Interviewer: Here are the two chains we are discussing. The target is a helix-turn-helix domain-containing protein from the PVC group of bacteria, and the sequence may be only one domain of it.
Target sequence: MTDLAHHPASLEKLFHEPSRLAILSALCTARKGLSFTELRDQCHLTDGNLSRHLKALEAERVVRIRKTFVGDKPRTTVELTHDGLGRFSLYLDTLAAVLQDARRAARHEPSSFSATSTPLGSHA
The binder is a small protein of two helices joined by a loop.
Starting binder sequence: LIRELRRVQGQLISAYEAHLRLLRRIMAAGYATRAEVRELFRIIRYIKRKKGEAEALEEMVRRAMQ

Co-folded model of the target and the binder:
């Protein structure tokens, strides 16, 4: 069991799901936002799956969804809100602390076979 | 079986650390290169796969203990 999944209220559940983490990470790479199609393709999600995640993130005011037109075709763009960026940054700080604790526990657990001799450790 | 689960969990820790390092660098710079975007999503896909492996191993351990 990963301690990351079991860390209680200190990790914001809104962000820890891998698909939502992917969505927010993608939006961080493009400050002016991404289209629905770009975001779907980059995150390898279905239309329905992406739509459900975006609704949840919009309800929490983490993202903003804008509808515009390119010619006659509607275009949906998604961007991080200012508050969303701040909450995600706080999540990343919390994740850093959780990872540091996990490393400290691994050093005291014999499960880390010669971790000091293998800086890449996890590629056995 | 339990050794394999611990190995996968260690791989997850390392992957999350790599993701965090890269994402923070991107956020501080205000943009990402094409290579950085590719690496970022490679790491995220790896995390997703390893979480699935960990879940499957946890289920096997649970069944073996019954």
């Amino acid at each position: 069991m990963t301690d990351l999944a079991h860390h209680p209220a200190s990790l914001e559940k809104l962000f820890h799901e891998p698909s939502r983490l992917a969505i927010l990470s993608a939006l961080c790479t493009a400050r002016k936002g991404l289209s629905f199609t770009e975001l779907r393709d980059q995150c390898h999600l279905t239309d329905g799956n992406l739509s459900r995640h975006l609704k949840a993130l919009e309800a929490e005011r983490v993202v903003r969804i804008r509808k515009t037109f390119v010619g006659d075709k509607p275009r949906t763009t998604v961007e991080l809100t200012h508050d969303g960026l701040g909450r995600f940054s706080l999540y990343l700080d919390t994740l850093a602390a959780v990872l540091q604790d996990a490393r400290r526990a691994a050093r005291h657990e014999p499960s880390s076979f010669s971790a000091t001799s293998t800086p890449l450790g996890s590629h056995a | 079986l339990i050794r394999e689960l611990r190995r996968v969990q260690g791989q997850l820790i390392s992957a999350y650390e790599a993701h965090l390092r890269l994402l923070r660098r991107i956020m501080a710079a205000g943009y990402a290169t094409r290579a950085e975007v590719r690496e970022l999503f490679r790491i995220i896909r790896y995390i997703k796969r390893k979480k699935g492996e960990a879940e499957a191993l946890e289920e096997m351990v649970r069944r073996a203990m019954q």
How does the starting design sit on the target?

Designer: Both binder helices lie against the target. On helix 1, the binder's I13 and Y16 rest against a greasy stretch of the target that includes L95, L99 and A102, while L20 and L23 continue along it to L92, A96 and F88. Charges flank that stretch: binder E17 pairs with target R103, and binder R24 with target D93. H19 meets target L21 and hydrogen-bonds to S25. On helix 2, F41 sits among target A22, A26 and Q42, I44 touches A22, R45 reaches H44, and K48 and K51 lie along P18. All of this is modelled: structures and effects alike come from computation on the interface, not from experiment, so whether any of these designs really binds is unknown.

Interviewer: The first mutant carries L12I + L20P + F41Y. How does it compare with the starting design?

Designer: It shows a large predicted loss, so the starting design remains the current lead. L12 had no steady contact with the target, but L20 lay on target L92 and A96, and F41 on A22, A26 and Q42. With the three edits together, the model no longer settles on a trustworthy arrangement, so there are no new contacts to read. Proline tends to disrupt helices, and L20 is within helix 1, so L20P is a plausible contributor, though nothing here separates it from the other two.

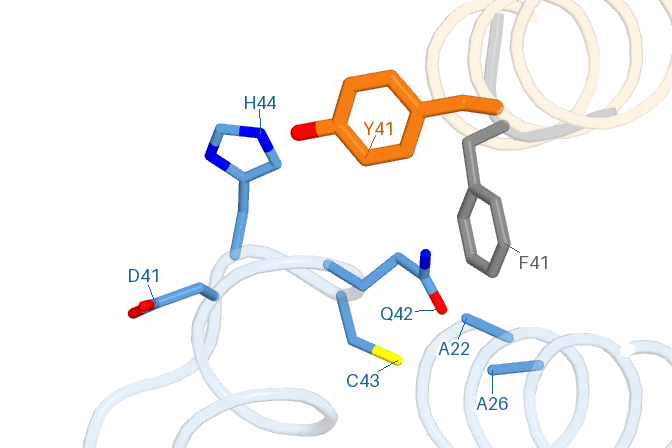
Close-up of F41Y laid onto the starting design's pose, with the old side chain in gray, the new one in orange and target residues A22, A26, Q42 and C43 among those in blue. Dashes in these pictures mark polar contacts in a single prediction; only those that persist from model to model count as bonds in the text.

Interviewer: Next, also on the starting design, comes R3N + L20W + V37D. What happens?

Designer: Computed binding goes down by a large margin, and the current lead stays put. R3 has no steady target contact before or after the edit. W20 still covers target L92 and A96, just as leucine did. V37, on helix 2, rested against target T29, and D37 hardly meets it. The whole pose also shifts, and I13 loses target A102. Swapping a greasy valine for a charged aspartate may be part of the trouble, but the edits came as a set.

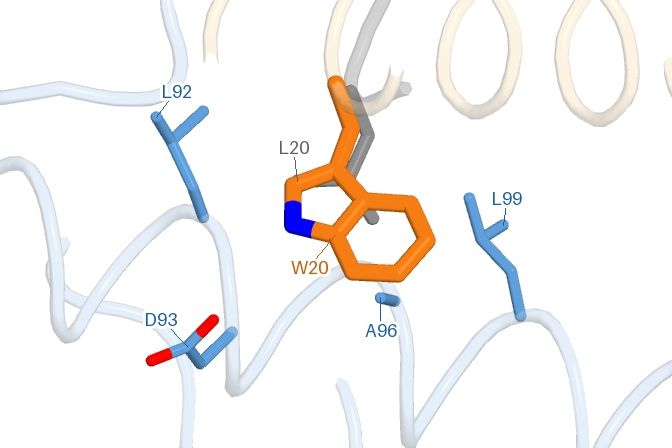
Close-up of L20W beside target residues L92, D93, A96 and L99.

Interviewer: Now a single edit on helix 1, Y16K. What does lysine do there?

Designer: The modelled interface deteriorates plainly, and the current lead is unchanged. Y16 touched target L4, H16, L95 and L99, and K16 keeps only L99. The pose moves a little, and M27 picks up target S89, which doesn't make up the difference. The likely reason is that a charged, non-aromatic chain suits this largely greasy patch less well than tyrosine's broad ring.

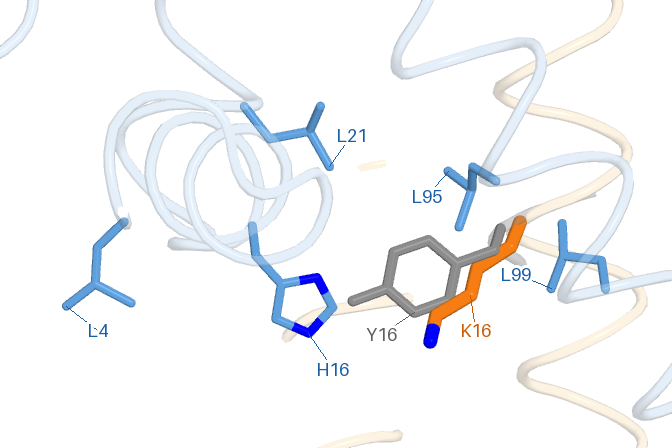
Close-up of Y16K with target residues L4, H16, L95 and L99.

Interviewer: E17Q + R24I + R45Y changes three charged positions at once. How does that mutant fare against the starting design?

Designer: Badly, with a large predicted loss, so nothing is carried forward. In the current lead, E17 forms a salt bridge with target R103, R24 forms one with target D93 and hydrogen-bonds to the backbone of L92, and R45 hydrogen-bonds to H44. None of the three new side chains has a reliable position in the model. All three edits remove a charge, and two of those charges were paired with opposite ones on the target, which probably matters. How the loss divides among them is unknown.

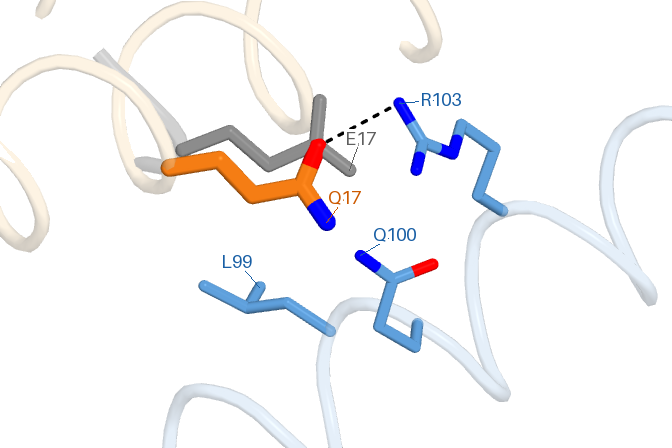
Close-up of E17Q with target residues L99, Q100 and R103.

Interviewer: Then V8A + H19Y, again on the starting design. What changes?

Designer: The modelled interface improves plainly, and this mutant becomes the current lead. Position 8 has no steady target contact with either residue. At position 19, tyrosine keeps what histidine had: it lies against target L21 and hydrogen-bonds to S25. The pose shifts, and F41 gains contact with S25. Tyrosine offers a larger aromatic surface while still carrying a polar group, which may suit a spot that has both a leucine and a serine. Since V8A came along, H19Y can't be given sole credit.

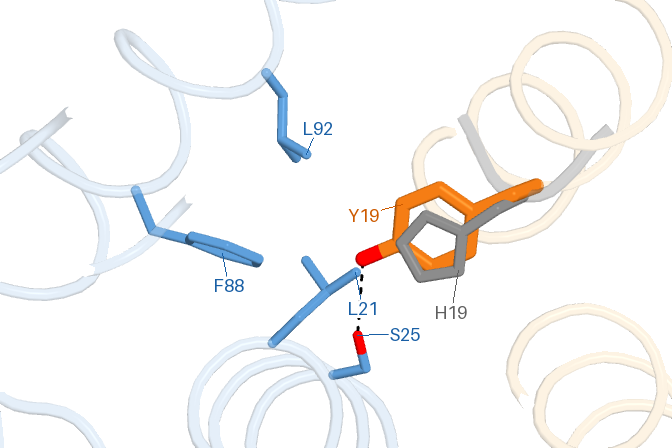
Close-up of H19Y with target residues L21, S25, F88 and L92.

Interviewer: On that new lead, the next mutant is E17M + L23A + L40F. Where does it land?

Designer: It takes a large predicted loss, and the current lead holds. Before the edits, E17 paired with target R103, L23 covered F88 and L92, and L40 made only slight contact with S25 and T29. Afterwards the model gives no dependable placement for any of them. Methionine can't replace the glutamate's charge, and alanine is much smaller than leucine, so both edits give something up on paper. The prediction doesn't say which one costs more.

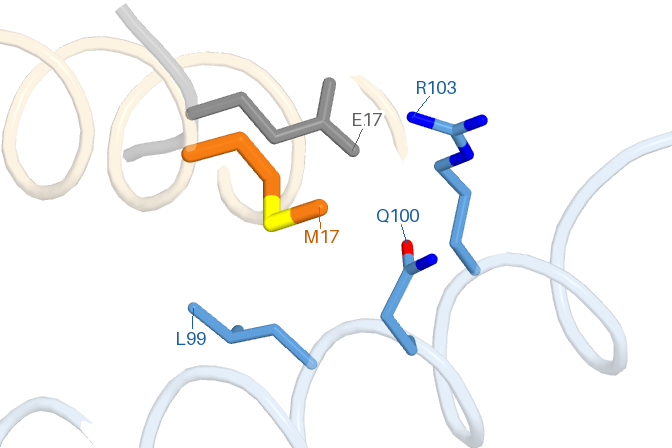
Close-up of E17M with target residues L99, Q100 and R103.

Interviewer: Position 41 comes up again, this time alone: F41M. What does it do?

Designer: It brings a plain predicted gain and becomes the current lead. F41 touched target A22, S25, A26 and Q42. M41 keeps A22, A26 and Q42, gives up S25 and reaches C43. As the pose adjusts, V37 gains target Q42, I44 gains P18 and R45 hydrogen-bonds to H44, while M27 loses L92. A slimmer, non-aromatic side chain may simply fit better here and let its neighbours on helix 2 settle closer.

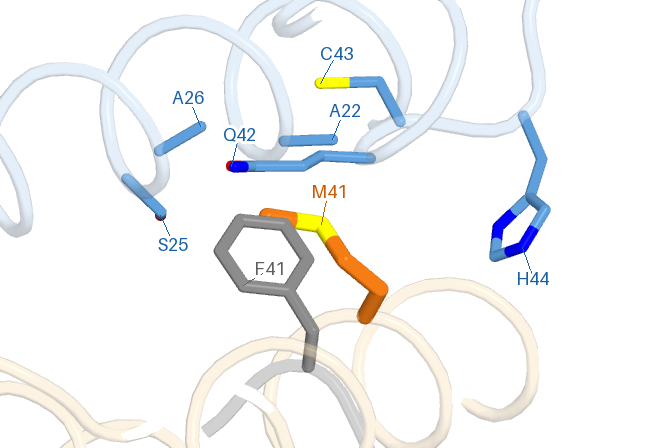
Close-up of F41M with target residues A22, S25, A26, Q42 and C43.

Interviewer: With M41 in place, what about A32L + R45K?

Designer: Computed binding goes down plainly, so the current lead stays. A32, in the loop, touches target T29, and L32 does the same without adding anything. The clearer change is at 45, where arginine's hydrogen bond to target H44 disappears and lysine finds no steady contact. The pose shifts too: K51 gains P18, but Y19 loses L21. Lysine keeps the positive charge, so charge alone doesn't seem to be enough at 45, though A32L may share the blame.

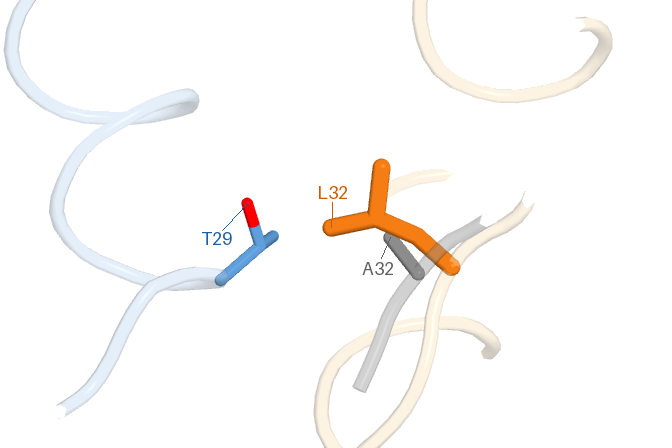
Close-up of A32L with target residue T29.

Interviewer: R3A + A28G is next, on the same lead. Does it matter?

Designer: Hardly at all. The prediction is about level, and the edits are not carried forward. Neither R3 nor A28, both on helix 1, has a steady contact with the target, and neither do their replacements. With no contact at stake on either side, a flat result is what one would expect.

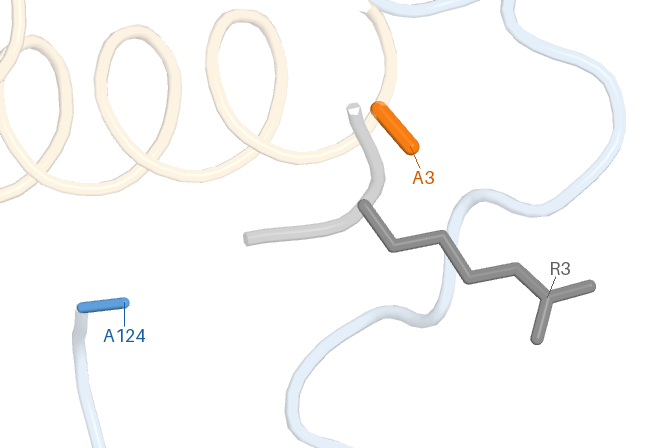
Close-up of R3A, with target residue A124 drawn.

Interviewer: Then G10Q + R24N + M41W, still against the M41 lead. What is the result?

Designer: A large predicted loss, leaving the current lead as it was. Q10 actually gains a hydrogen bond to target R103, which glycine only grazed. W41 keeps all of methionine's neighbours: A22, A26, Q42 and C43. The visible damage is at 24, where arginine's salt bridge with target D93 is gone and asparagine is left with slight contact to L92. V37 also loses Q42. Asparagine has no charge to offer D93, a likely part of the explanation, but the three edits can't be separated.

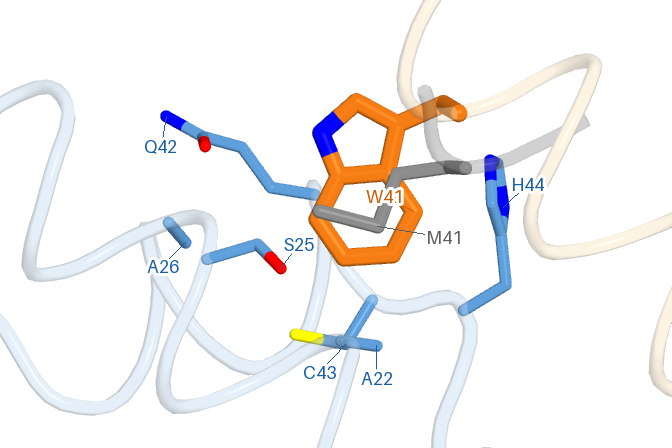
Close-up of M41W with target residues A22, A26, Q42 and C43.

Interviewer: L40H is a single edit on helix 2. How does that mutant do?

Designer: The modelled interface deteriorates plainly, and the current lead is kept. The contacts don't explain why. L40 only grazed target S25 and T29, while H40 sits more firmly against S25. Elsewhere, R24 gains a hydrogen bond to the backbone of L92 and K51 gains P18, against the loss of V37's contact with Q42. Histidine is more polar than leucine, which may cost something here, but that is a guess.

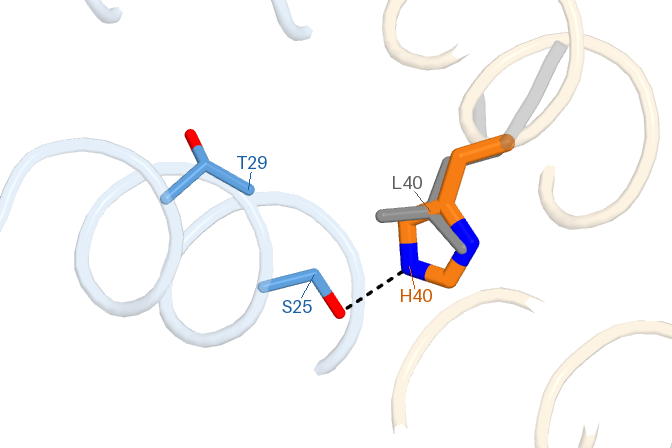
Close-up of L40H with target residues S25 and T29.

Interviewer: Now E17W + M27Y, two larger aromatics on helix 1. What do they do?

Designer: They bring a large predicted loss, so the lead doesn't change. W17 touches more of the target than glutamate did, meeting A96, L99, Q100 and R103, but the salt bridge with R103 is gone. Y27 still rests on C28, yet the hydrogen bond from the binder's backbone at 27 to target R31 is lost. The pose shifts, S14 loses its hydrogen bond to R103, and V37 loses Q42. More surface at 17 apparently doesn't make up for all this, perhaps because the charge pairing is missing.

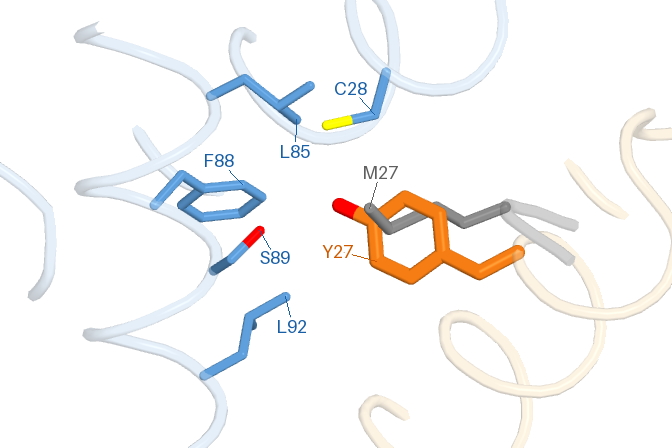
Close-up of M27Y with target residues C28, L85, F88, S89 and L92.

Interviewer: Position 19 returns in Y19K + V37L. What does the model say?

Designer: Computed binding falls by a large margin, and the current lead stands. Y19 had been touching target L21 and L92 and hydrogen-bonding to S25, and V37 had been touching T29 and Q42. Neither replacement can be placed with any confidence. Lysine swaps an aromatic ring for a charge beside two leucines, a poor exchange in principle, whereas V37L is a milder change. Even so, the two were only tried together.

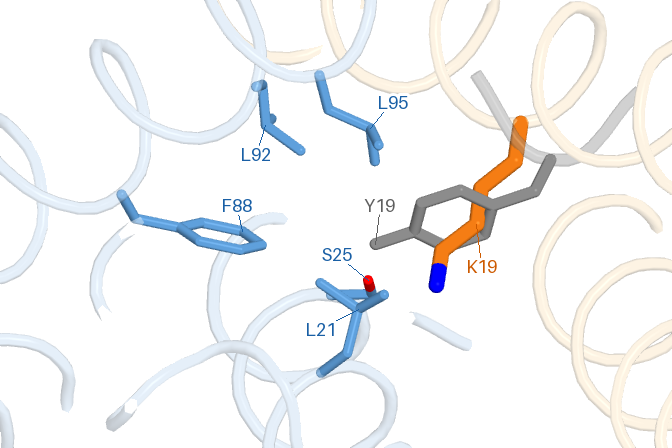
Close-up of Y19K with target residues L21, S25 and L92.

Interviewer: What about I2S + I13L on the same lead?

Designer: There is no real change in the prediction, and the edits are left behind. I2 has no steady target contact, and neither does S2. At 13, leucine meets the same target residues as isoleucine: L99, A102 and R103. The two side chains are equally greasy and about the same size, so it makes sense that this spot accepts either.

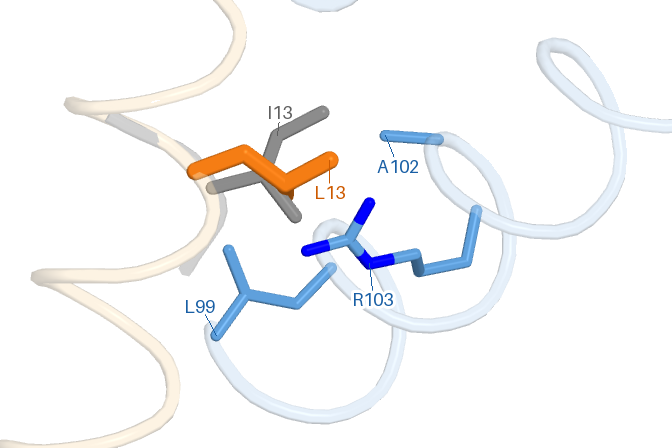
Close-up of I13L with target residues L99, A102 and R103.

Interviewer: The next mutant is L23Y + A28G + A54V. Is it any different from the lead?

Designer: Yes, it earns a plain predicted gain and becomes the current lead. L23 lay on target F88 and L92, and Y23 keeps both while adding C28 and T29. Positions 28 and 54 have no steady target contact before or after. Around them, M27 gains T29, R45 settles against H44 and K51 gains P18, while A32 loses T29 and V37 loses Q42. The wider reach of tyrosine's ring is the likeliest source of the gain, but no mutant tests it apart from the other two edits.

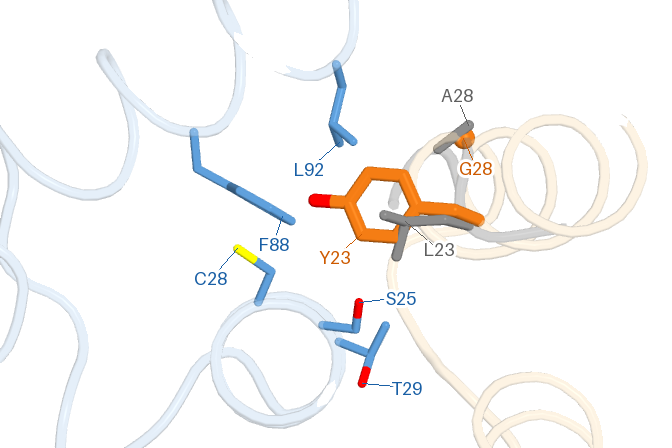
Close-up of L23Y and A28G with target residues C28, T29, F88 and L92.

Interviewer: On that lead, I13Y + Y16T + I44W alters three contact positions. What follows?

Designer: A large predicted loss follows, and the current lead remains. I13 had held target L99, A102 and R103; Y16 had held H16, L95 and L99; and I44 had held P18, L21 and A22. After the edits, the model can't place any of the three reliably. Threonine is far smaller than tyrosine and tryptophan far bulkier than isoleucine, so poor fit is a fair suspicion, with no way to share it out.

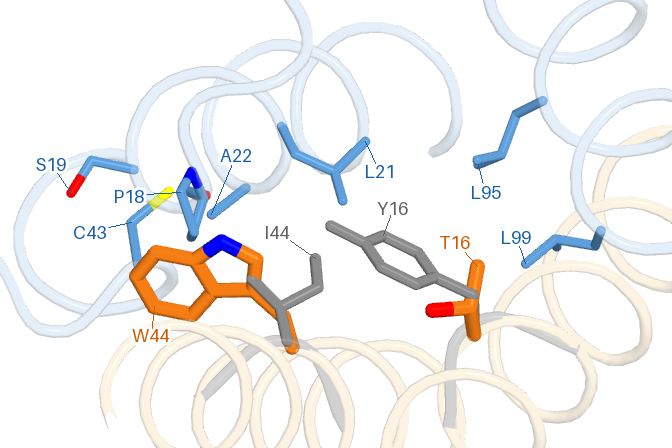
Close-up of Y16T and I44W laid onto the current lead's pose, with target residues P18, L21, A22, L95 and L99.

Interviewer: I44V then tests position 44 alone. How much does such a small edit matter?

Designer: A great deal, according to the model: the predicted loss is large, and the lead is kept. V44 still touches target L21 and A22 but no longer reaches P18. Contacts with T29 also rearrange, with Y23, I26 and M27 losing it while A32 and V37 gain it, and Y19 now rests against S25. Valine is smaller than isoleucine, which fits the loss of P18, but the listed contacts don't fully account for so large a drop.

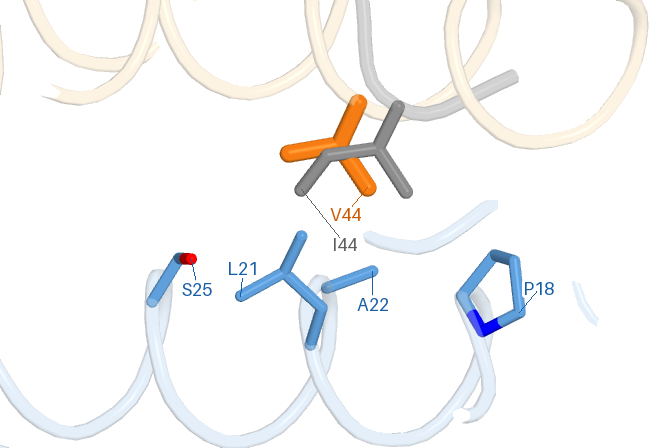
Close-up of I44V with target residues P18, L21 and A22.

Interviewer: And Y23F, which removes only the hydroxyl from the tyrosine at 23?

Designer: The prediction is about the same, so the current lead keeps its tyrosine. F23 holds target C28, T29, F88 and L92 as before and adds S25. It seems that the aromatic ring matters here and the hydroxyl contributes little.

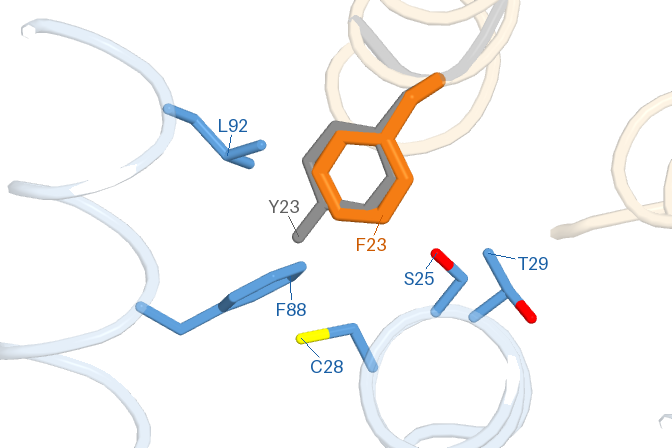
Close-up of Y23F with target residues S25, C28, T29, F88 and L92.

Interviewer: So which design is best overall, and how does it differ from the start?

Designer: It is the mutant that brought in L23Y + A28G + A54V, on top of the earlier V8A + H19Y and F41M. Against the starting design, its predicted gain is large, and its modelled interface is a confident one.
Final binder sequence: LIRELRRAQGQLISAYEAYLRLYRRIMGAGYATRAEVRELMRIIRYIKRKKGEVEALEEMVRRAMQ

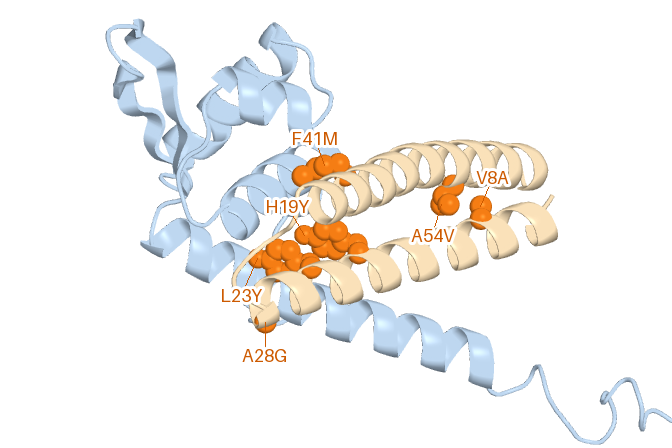
The whole final complex, with the target in pale blue, the binder in pale orange and the side chains that differ from the start shown as orange spheres.

Interviewer: What, then, does this target want from a binder?

Designer: The predictions favor a greasy, partly aromatic helix 1 with a charge at either side. Position 13 wants a medium-sized aliphatic chain against target L99 and A102, and isoleucine and leucine do equally well. Position 16 favors tyrosine over lysine near L95 and L99. Position 23 favors an aromatic ring over target F88, L92, C28 and T29, with or without a hydroxyl. Tyrosine at 19 looks good between L21, L92 and S25, though its gain arrived alongside V8A.

Keeping glutamate at 17, facing target R103, and arginine at 24, facing D93, is also favored. Every mutant that replaced either one shows a large predicted loss, but always with other edits present, so the cost of each alone is unknown.

On helix 2, position 41 favors methionine over phenylalanine among A22, A26, Q42 and C43. Position 44 favors isoleucine, since even valine is predicted to cost a lot beside P18, L21 and A22. Leucine at 40 is favored over histidine, for reasons the contacts leave unclear. Arginine at 45, near target H44, looks worth keeping, with the same doubt about combined edits.

What to avoid, on these predictions, is lysine on the greasy face of helix 1, shown alone at 16 and only in combination at 19. Nor is more contact a safe guide by itself: tryptophan at 17 touches more of the target, yet its mutant is predicted to be much worse. Positions such as 2, 3 and 28, which don't steadily touch the target, appear to tolerate change, so effort is better spent on the residues that do.